# Side-chain changes in a minibinder against the ribonuclease P protein

The target was the Eubacteriales protein component of ribonuclease P, the enzyme that trims precursor tRNAs. The site comprised a helix, neighbouring strands and their loops.

Target sequence: MERLKKNYQYQYVYKNGVSASDKYFTVIAAKSGGGPRFGFSVSKKYGKAVARNRLRRRLKECCRLLSPCIRAGFAFVVIPHAPAEDFSEIKKSLTALFKRHKAWIGEECES

Starting 67-residue minibinder: QNEYEEVKEIARKIVLENRGKLEERSLGEWVKMIRRELKKAGIIDVSDEVLFELIIEFLAEITAANQ

Predicted starting complex, target first:
């Protein structure tokens, strides 16, 4: 799974991307060359550093699992804005948001 | 009137007026629309990063209200 690492990569997605949101997440998607890339932006108001890092790790794992089902040519920023404690809820929500961005290419991850 | 509060109100108005087009426009396009209104109010020193954060915050609020 490719990651956004530098601030200018995040700013590119914000500037050029469109958003889709549900009760747990906003996913911003911008067209970008290469395989799908993922960034994660967890606000300080979400909680303390330990809680934010745990959430980042869970989101990274979910996107790693979904990545084979996601179209190349996109960069994404995943932004949590409400608690999602169950991994299956995270997976279901992010799958739906990737589909709304027309970035979903497979059904093999939906079970 | 607090200038930051005026920035927030202008951004909220633009996002709410255009919420039906949220998935059609980039956040950069939203920032341009907001800056146009900010210029009319004489406000020119707000960073893009601040405006992106405001837009994202209002999107979360709109989504929560529509549950």
């Amino acid at each position: 799974m490719e990651r956004l690492k530098k601030n200018y990569q995040y700013q590119y997605v914000y500037k050029n991307g469109v958003s889709a949101s549900d009760k747990y997440f906003t996913v911003i998607a911008a067209k970008s060359g290469g395989g799908p890339r993922f960034g994660f932006s967890v606000s300080k108001k979400y909680g303390k550093a330990v809680a934010r890092n745990r959430l980042r790790r869970r989101l990274k794992e979910c996107c790693r699992l979904l990545s084979p089902c996601i179209r190349a040519g996109f960069a994404f920023v995943v932004i949590p804005h409400a608690p999602a404690e169950d991994f299956s809820e995270i997976k279901k929500s992010l799958t739906a948001l990737f589909k709304r961005h027309k970035a979903w290419i497979g059904e093999e991850c939906e079970s | 009137q607090n200038e930051y509060e005026e920035v927030k109100e202008i951004a909220r108005k633009i996002v709410l007026e255009n919420r039906g087009k949220l998935e059609e426009r980039s956040l950069g396009e939203w920032v341009k629309m907001i800056r146009r209104e900010l210029k009319k109010a004489g406000i020119i020193d707000v960073s893009d990063e601040v405006l992106f954060e405001l837009i994202i915050e209002f999107l979360a609020e709109i989504t929560a209200a529509n549950q």

Initially, binder S26, L27 and G28, at the entrance to helix 2, hydrogen-bonded to the backbone of target K15 and G17. On binder helix 3, F52 lay against target Y14 and K15, I56 against target I28 and I79, and A60 against target H81. All structures and binding effects were computed and would need experimental confirmation.

## 1. R25F and L59A

Together, R25F and L59A pushed predicted binding upward and were kept. Binder loop residue 25 only grazed target G17 and V18 in either form, while helix 3 residue 59 lost marginal contact with target S19 and S21. Binder L27 gained packing against target Y14, but neither change could be credited alone.

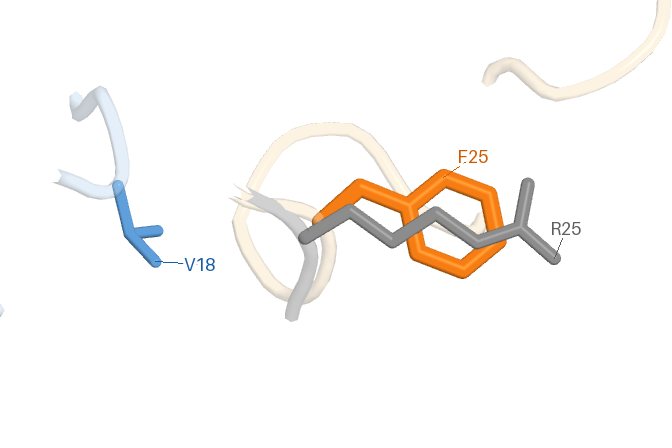
R25F beside target V18, with the old side chain gray, the new one orange and target residues blue. Throughout, dashed lines are the polar contacts of just the one model drawn; the text follows the consensus of the predictions, so the two can differ.

## 2. K8R and S26T

After K8R and S26T, the binder was predicted to bind tighter, and both were carried forward. Residue 8, in helix 1, had no stable target contact either way. The loop threonine retained packing on target N16 and added G17, though this model lacked serine's hydrogen bond to target K15. Its extra methyl group may have helped, but was not tested alone.

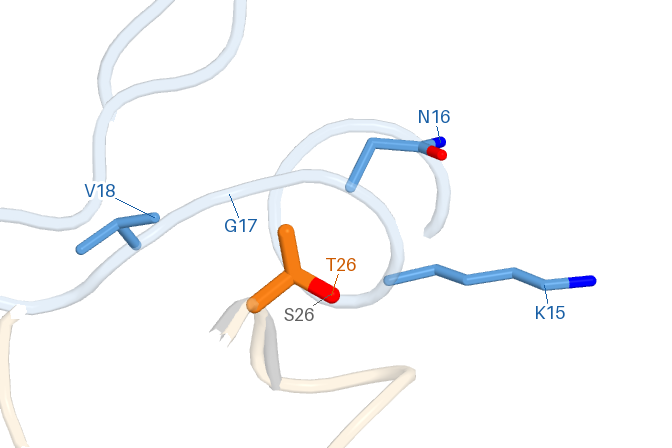
S26T with target K15, N16, G17 and V18.

## 3. F25R and L27V

In predicted binding, the F25R and L27V candidate was severely impaired, and it was discarded. Binder residue 25 remained peripheral. Valine 27 preserved the backbone hydrogen bond to target G17 but lost target Y14, plausibly because it is shorter than leucine. Binder T63 gained contact with target D22.

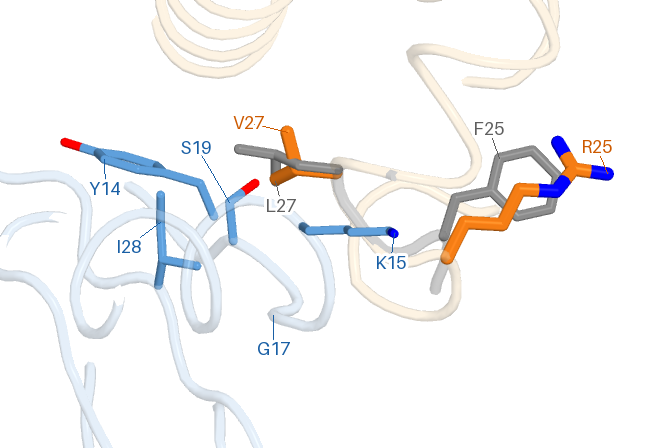
L27V and F25R with target Y14, G17 and I28.

## 4. A60Y

Against the running best, A60Y was predicted to give a better binder and was adopted. On helix 3, alanine had reached only target H81. Tyrosine also lay against target K23 and hydrogen-bonded to its backbone, suggesting that a large ring with a polar tip suited the space between these loops.

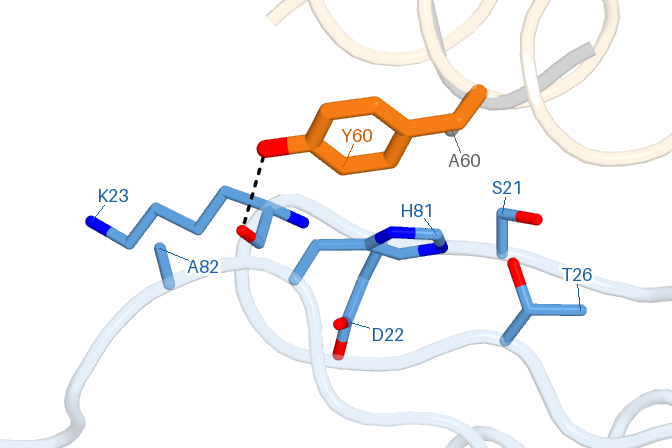
A60Y with target K23, T26 and H81.

## 5. L27V

The L27V candidate's computed affinity decreased sharply, so leucine stayed. The backbone bond to target G17 again survived while packing on target Y14 disappeared. Removing one carbon and moving the branch closer to the backbone was therefore costly even without F25R.

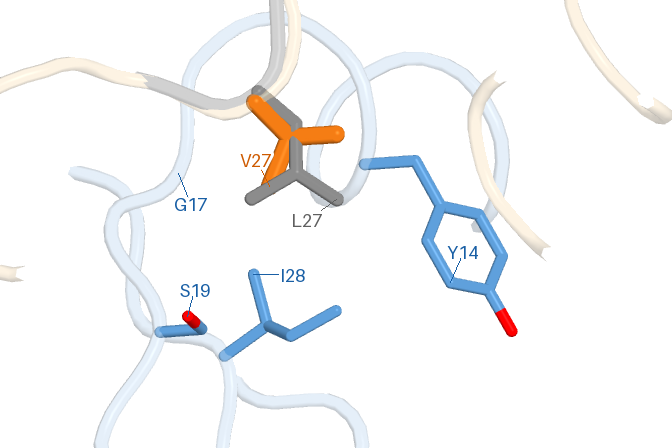
L27V with target Y14, G17, S19 and I28.

## 6. L22I

Put simply, L22I made the modelled binder stick more tightly, and it was retained. Both isomers, in helix 1, only brushed target V18 and S19, and binder T63 lost contact with target S21. The contacts did not explain the gain.

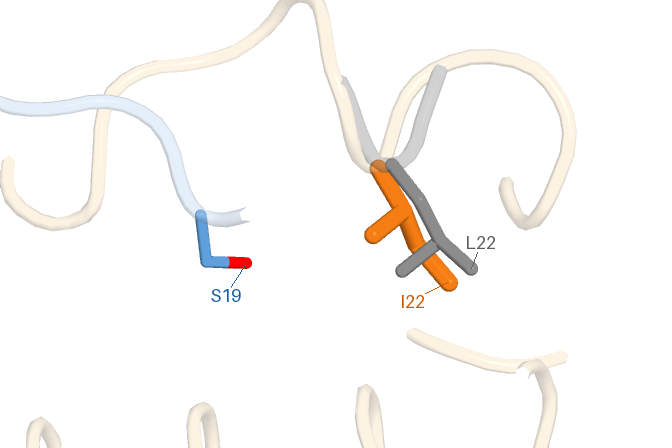
L22I beside target S19.

## 7. E49M

E49M left predicted binding essentially where it was and was not kept. On helix 3, glutamate had rested against target Q11, whereas the nonpolar methionine met target Y14. The hydrogen bond from binder T26 to the target K15 backbone, by now present in the running best, was lost. These shifts may have cancelled out.

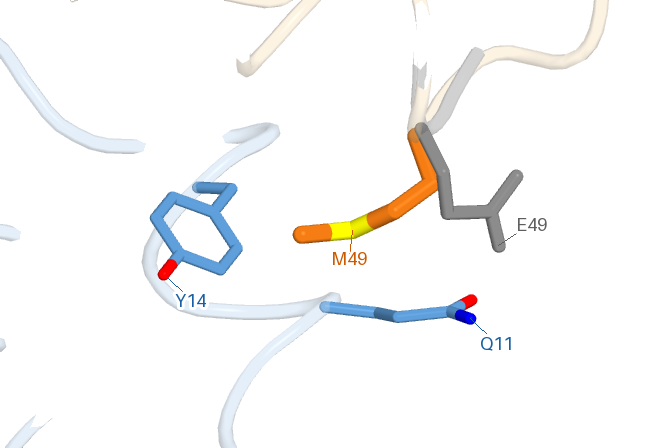
E49M with target Q11 and Y14.

## 8. L27V and Y60A

After L27V and Y60A, the binder was expected to bind far more loosely, and both were dropped. Binder L27 now touched target Y14 and I28, of which valine reached only Y14. Alanine 60 gave up target K23 and scarcely met H81, so two separate patches were thinned at once.

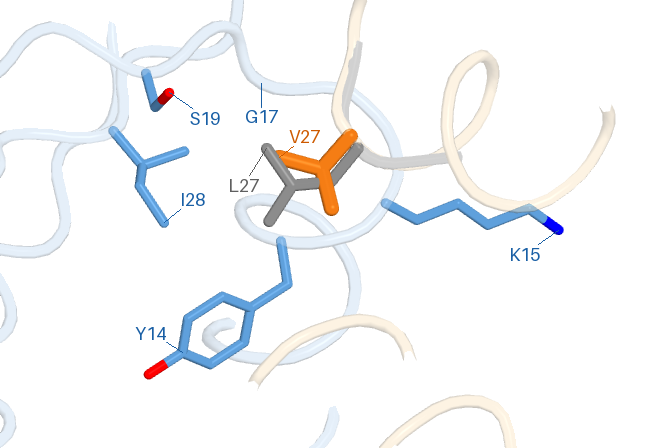
L27V with target Y14, K15 and I28.

## 9. E17A and L27V

Modelled binding was impaired in the E17A and L27V candidate, which was set aside. Binder residue 17, in helix 1, made no lasting target contact in either form. Valine again fell short of target I28, the likelier cause.

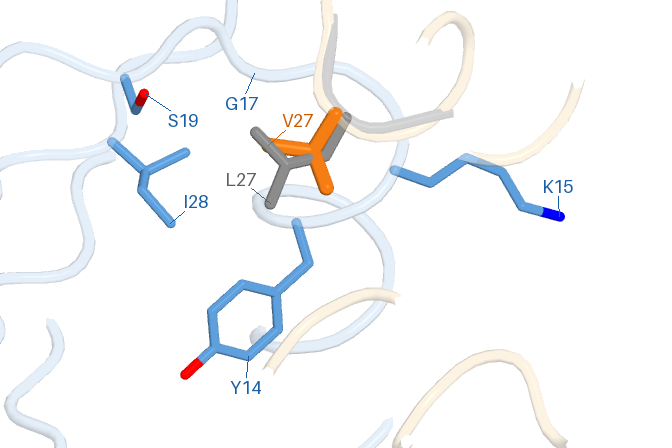
L27V near target Y14, G17 and I28.

## 10. Y60A

Relative to the running best, Y60A was predicted to yield a poorer binder, so tyrosine remained. Alanine still touched target H81 but could neither pack against nor hydrogen-bond to target K23, reversing the contact gains of candidate 4. Binder T26 also lost its bond to target K15.

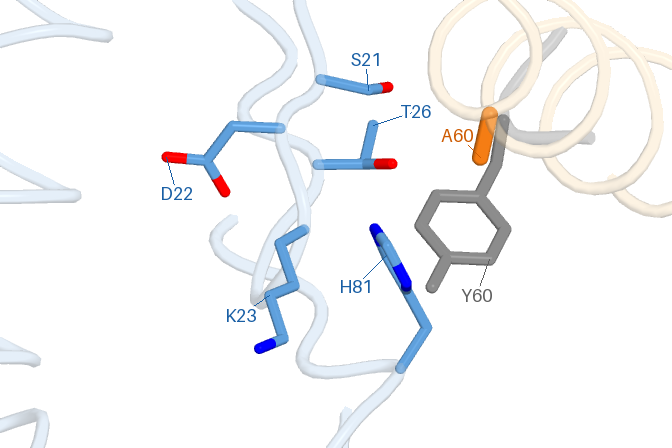
Y60A with target D22, K23 and H81.

## 11. L27V

Applied to the updated running best, L27V decreased predicted affinity and was rejected. Valine held on to target Y14 and G17 but not I28, and binder T26 lost its bond to target K15. Leucine's length apparently let it span the target's helix and strand.

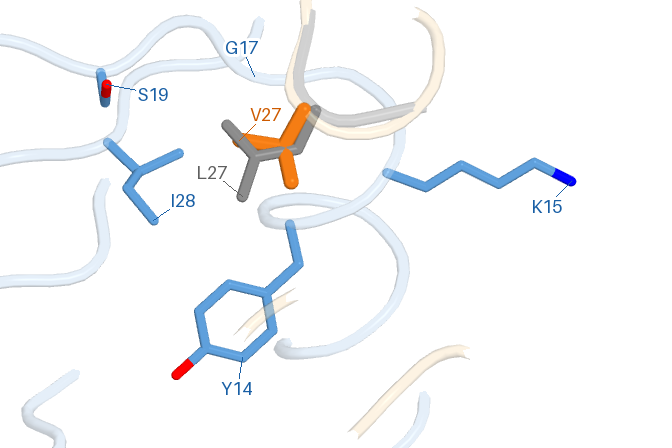
L27V among target Y14, K15, G17 and I28.

## 12. F52L and Y60A

F52L and Y60A made the modelled binder stick much less tightly, and neither was kept. On helix 3, leucine 52 touched target Y14 but not K15, both of which the broader phenylalanine ring had covered. Alanine 60 lost target K23. Binder T26 also lost target K15 and G17, and binder I56 lost target Y14. The drop exceeded that for Y60A alone, suggesting that the ring at 52 contributed.

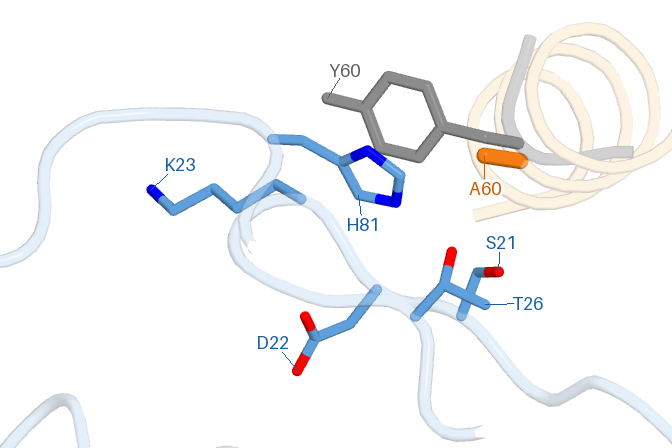
Y60A near target S21, K23 and H81.

## 13. Y60S

Y60S pushed predicted binding downward and was discarded. Serine touched target H81 but not K23, although binder T63 regained target S21. A hydroxyl seemed insufficient without the ring's reach and packing surface.

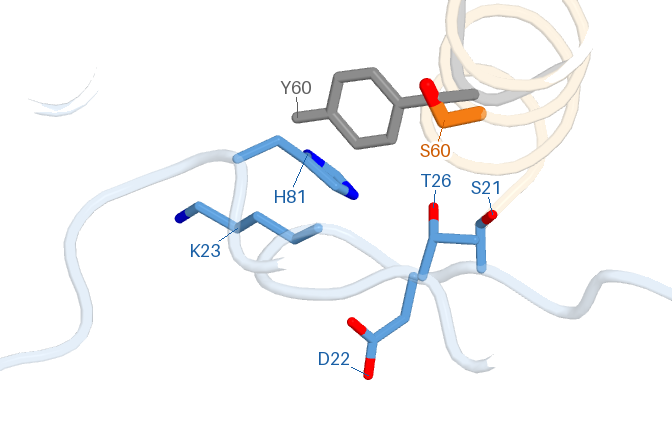
Y60S with target S21, K23 and H81.

## 14. L27N

After L27N, the binder was predicted to bind more loosely, and leucine was retained. Asparagine kept the backbone bond to target G17 and added a hydrogen bond to the target Y14 backbone, but lost packing on Y14 and I28. Binder T26 also lost target K15 and G17. The polar bond apparently could not replace hydrophobic contact.

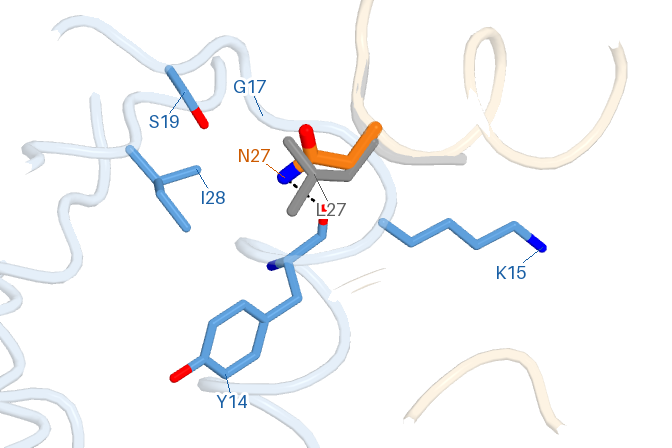
L27N with target Y14, G17 and I28.

## 15. E24K and E53K

Computed binding was about unchanged in the E24K and E53K candidate, which was not adopted. Binder loop residue 24 skimmed target V18 with either charge, and residue 53 on helix 3 formed no stable contact. Both charge reversals probably lay too far from the core interface to matter.

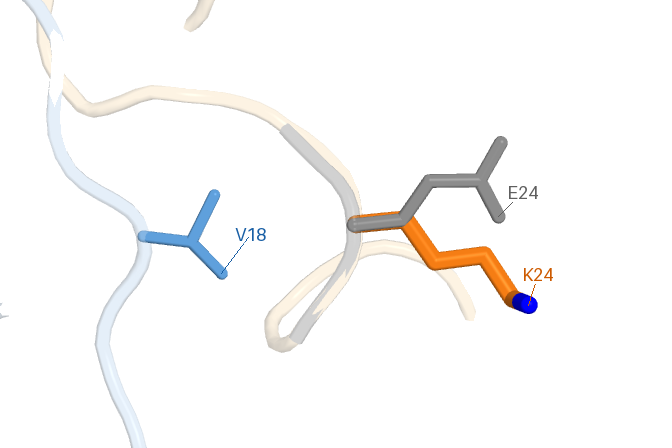
E24K beside target V18.

## 16. T26R and I56N

Against the running best, T26R and I56N were predicted to leave a far poorer binder and were rejected. No reliable bound arrangement emerged, so the new contacts were unknown. Binder T26 had fitted against target K15, N16 and G17, and binder I56 against target Y14, I28 and I79. A bulky arginine in the loop, a polar amide on that hydrophobic patch, or both could have been responsible.

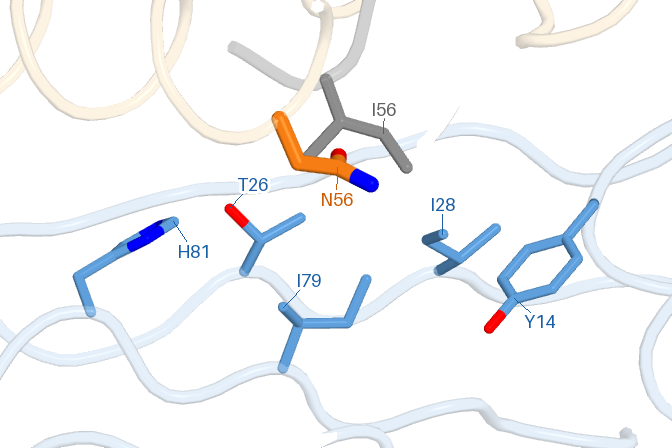
I56N with target Y14, I28 and I79.

## 17. E49M and Y60A

With E49M and Y60A, expected affinity decreased, and the running best stood. Methionine 49 again exchanged target Q11 for Y14, while alanine 60 lost target K23. Binder T63 gained target S21, and binder T26 lost its bond to target K15. The outcome resembled Y60A alone, consistent with E49M being neutral.

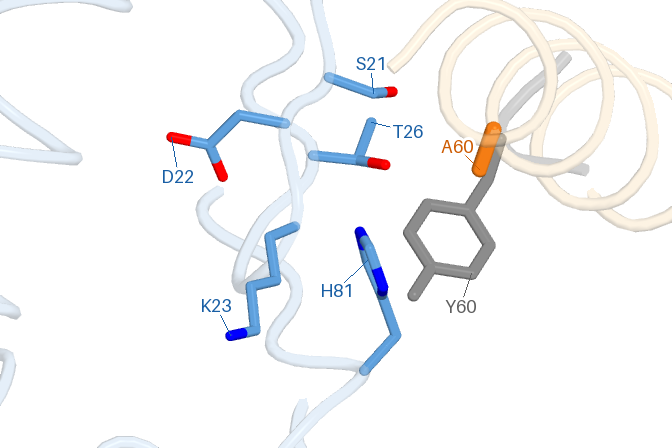
Y60A with target K23, T26 and H81.

## 18. K39N

In short, K39N left the modelled binder sticking much as before, and it was not carried forward. Neither side chain at this helix 2 position engaged the target, which probably explained why removing the charge mattered little.

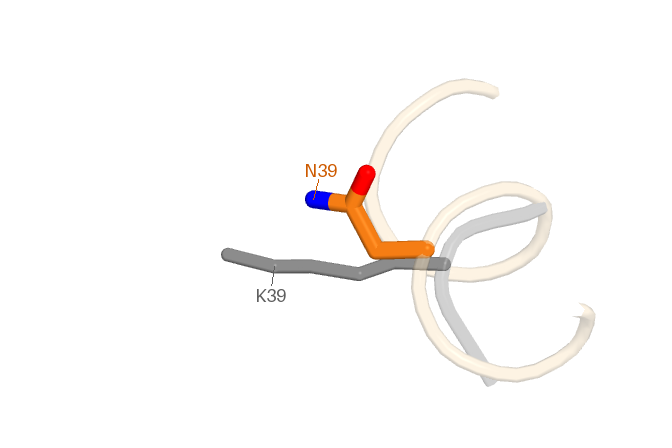
K39N, with no target residue close enough to be drawn.

## 19. I56A

I56A drove predicted binding downward and was dropped. Isoleucine had covered target Y14, I28 and I79, whereas alanine made no persistent contact. Its lone methyl group was presumably too small to reach this hydrophobic patch.

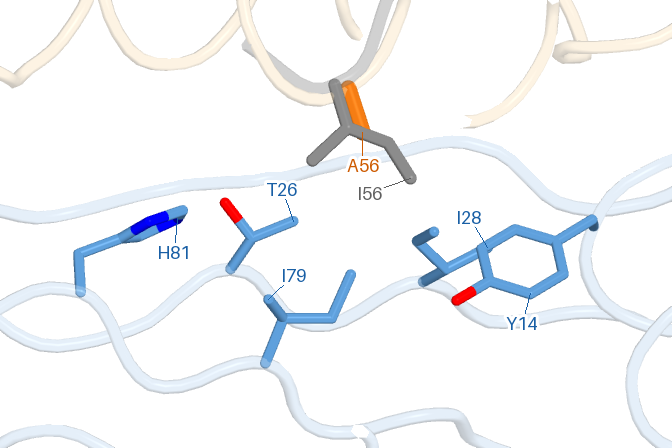
I56A with target Y14, I28 and I79.

## What the target favored in a binder

The best design was candidate 6, carrying K8R, L22I, R25F, S26T, L59A and A60Y. It was predicted to bind far better than the starting design, and its interface was modelled with confidence.

Final sequence: QNEYEEVREIARKIVLENRGKIEEFTLGEWVKMIRRELKKAGIIDVSDEVLFELIIEFAYEITAANQ

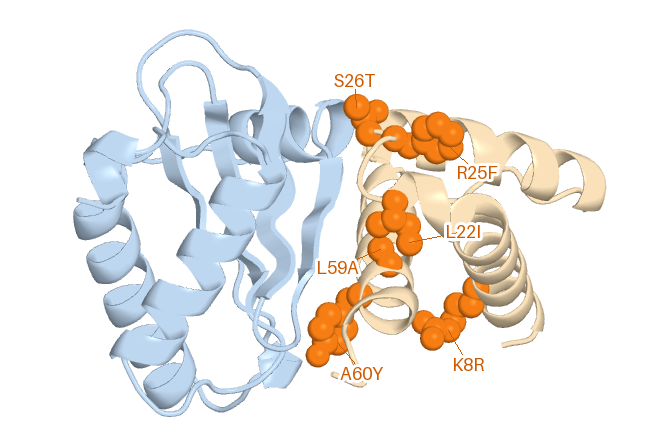
The final complex, with the target pale blue, the binder pale orange and side chains that differ from the start as orange spheres.

The predictions favored a hydrophobic cluster around target Y14. It comprised leucine at binder position 27, reaching target I28, a bulky aliphatic residue at 56, covering target I28 and I79, and probably an aromatic ring at 52. Beside it, tyrosine at binder position 60 bridged target K23 and H81.

Binder residues 26 to 28 hydrogen-bonded to the backbone of target K15 and G17, with threonine a plausible choice at 26. Binder G28 and the salt bridge from binder E23 to target R100 were present at the start and end, but were never varied. The changes tried at binder positions 24, 39, 49 and 53 were tolerated without gain.

The predictions argued against valine or asparagine at 27, alanine at 56, and alanine or serine at 60. At all three positions, they favored side chains long enough to pack against the target over shorter ones.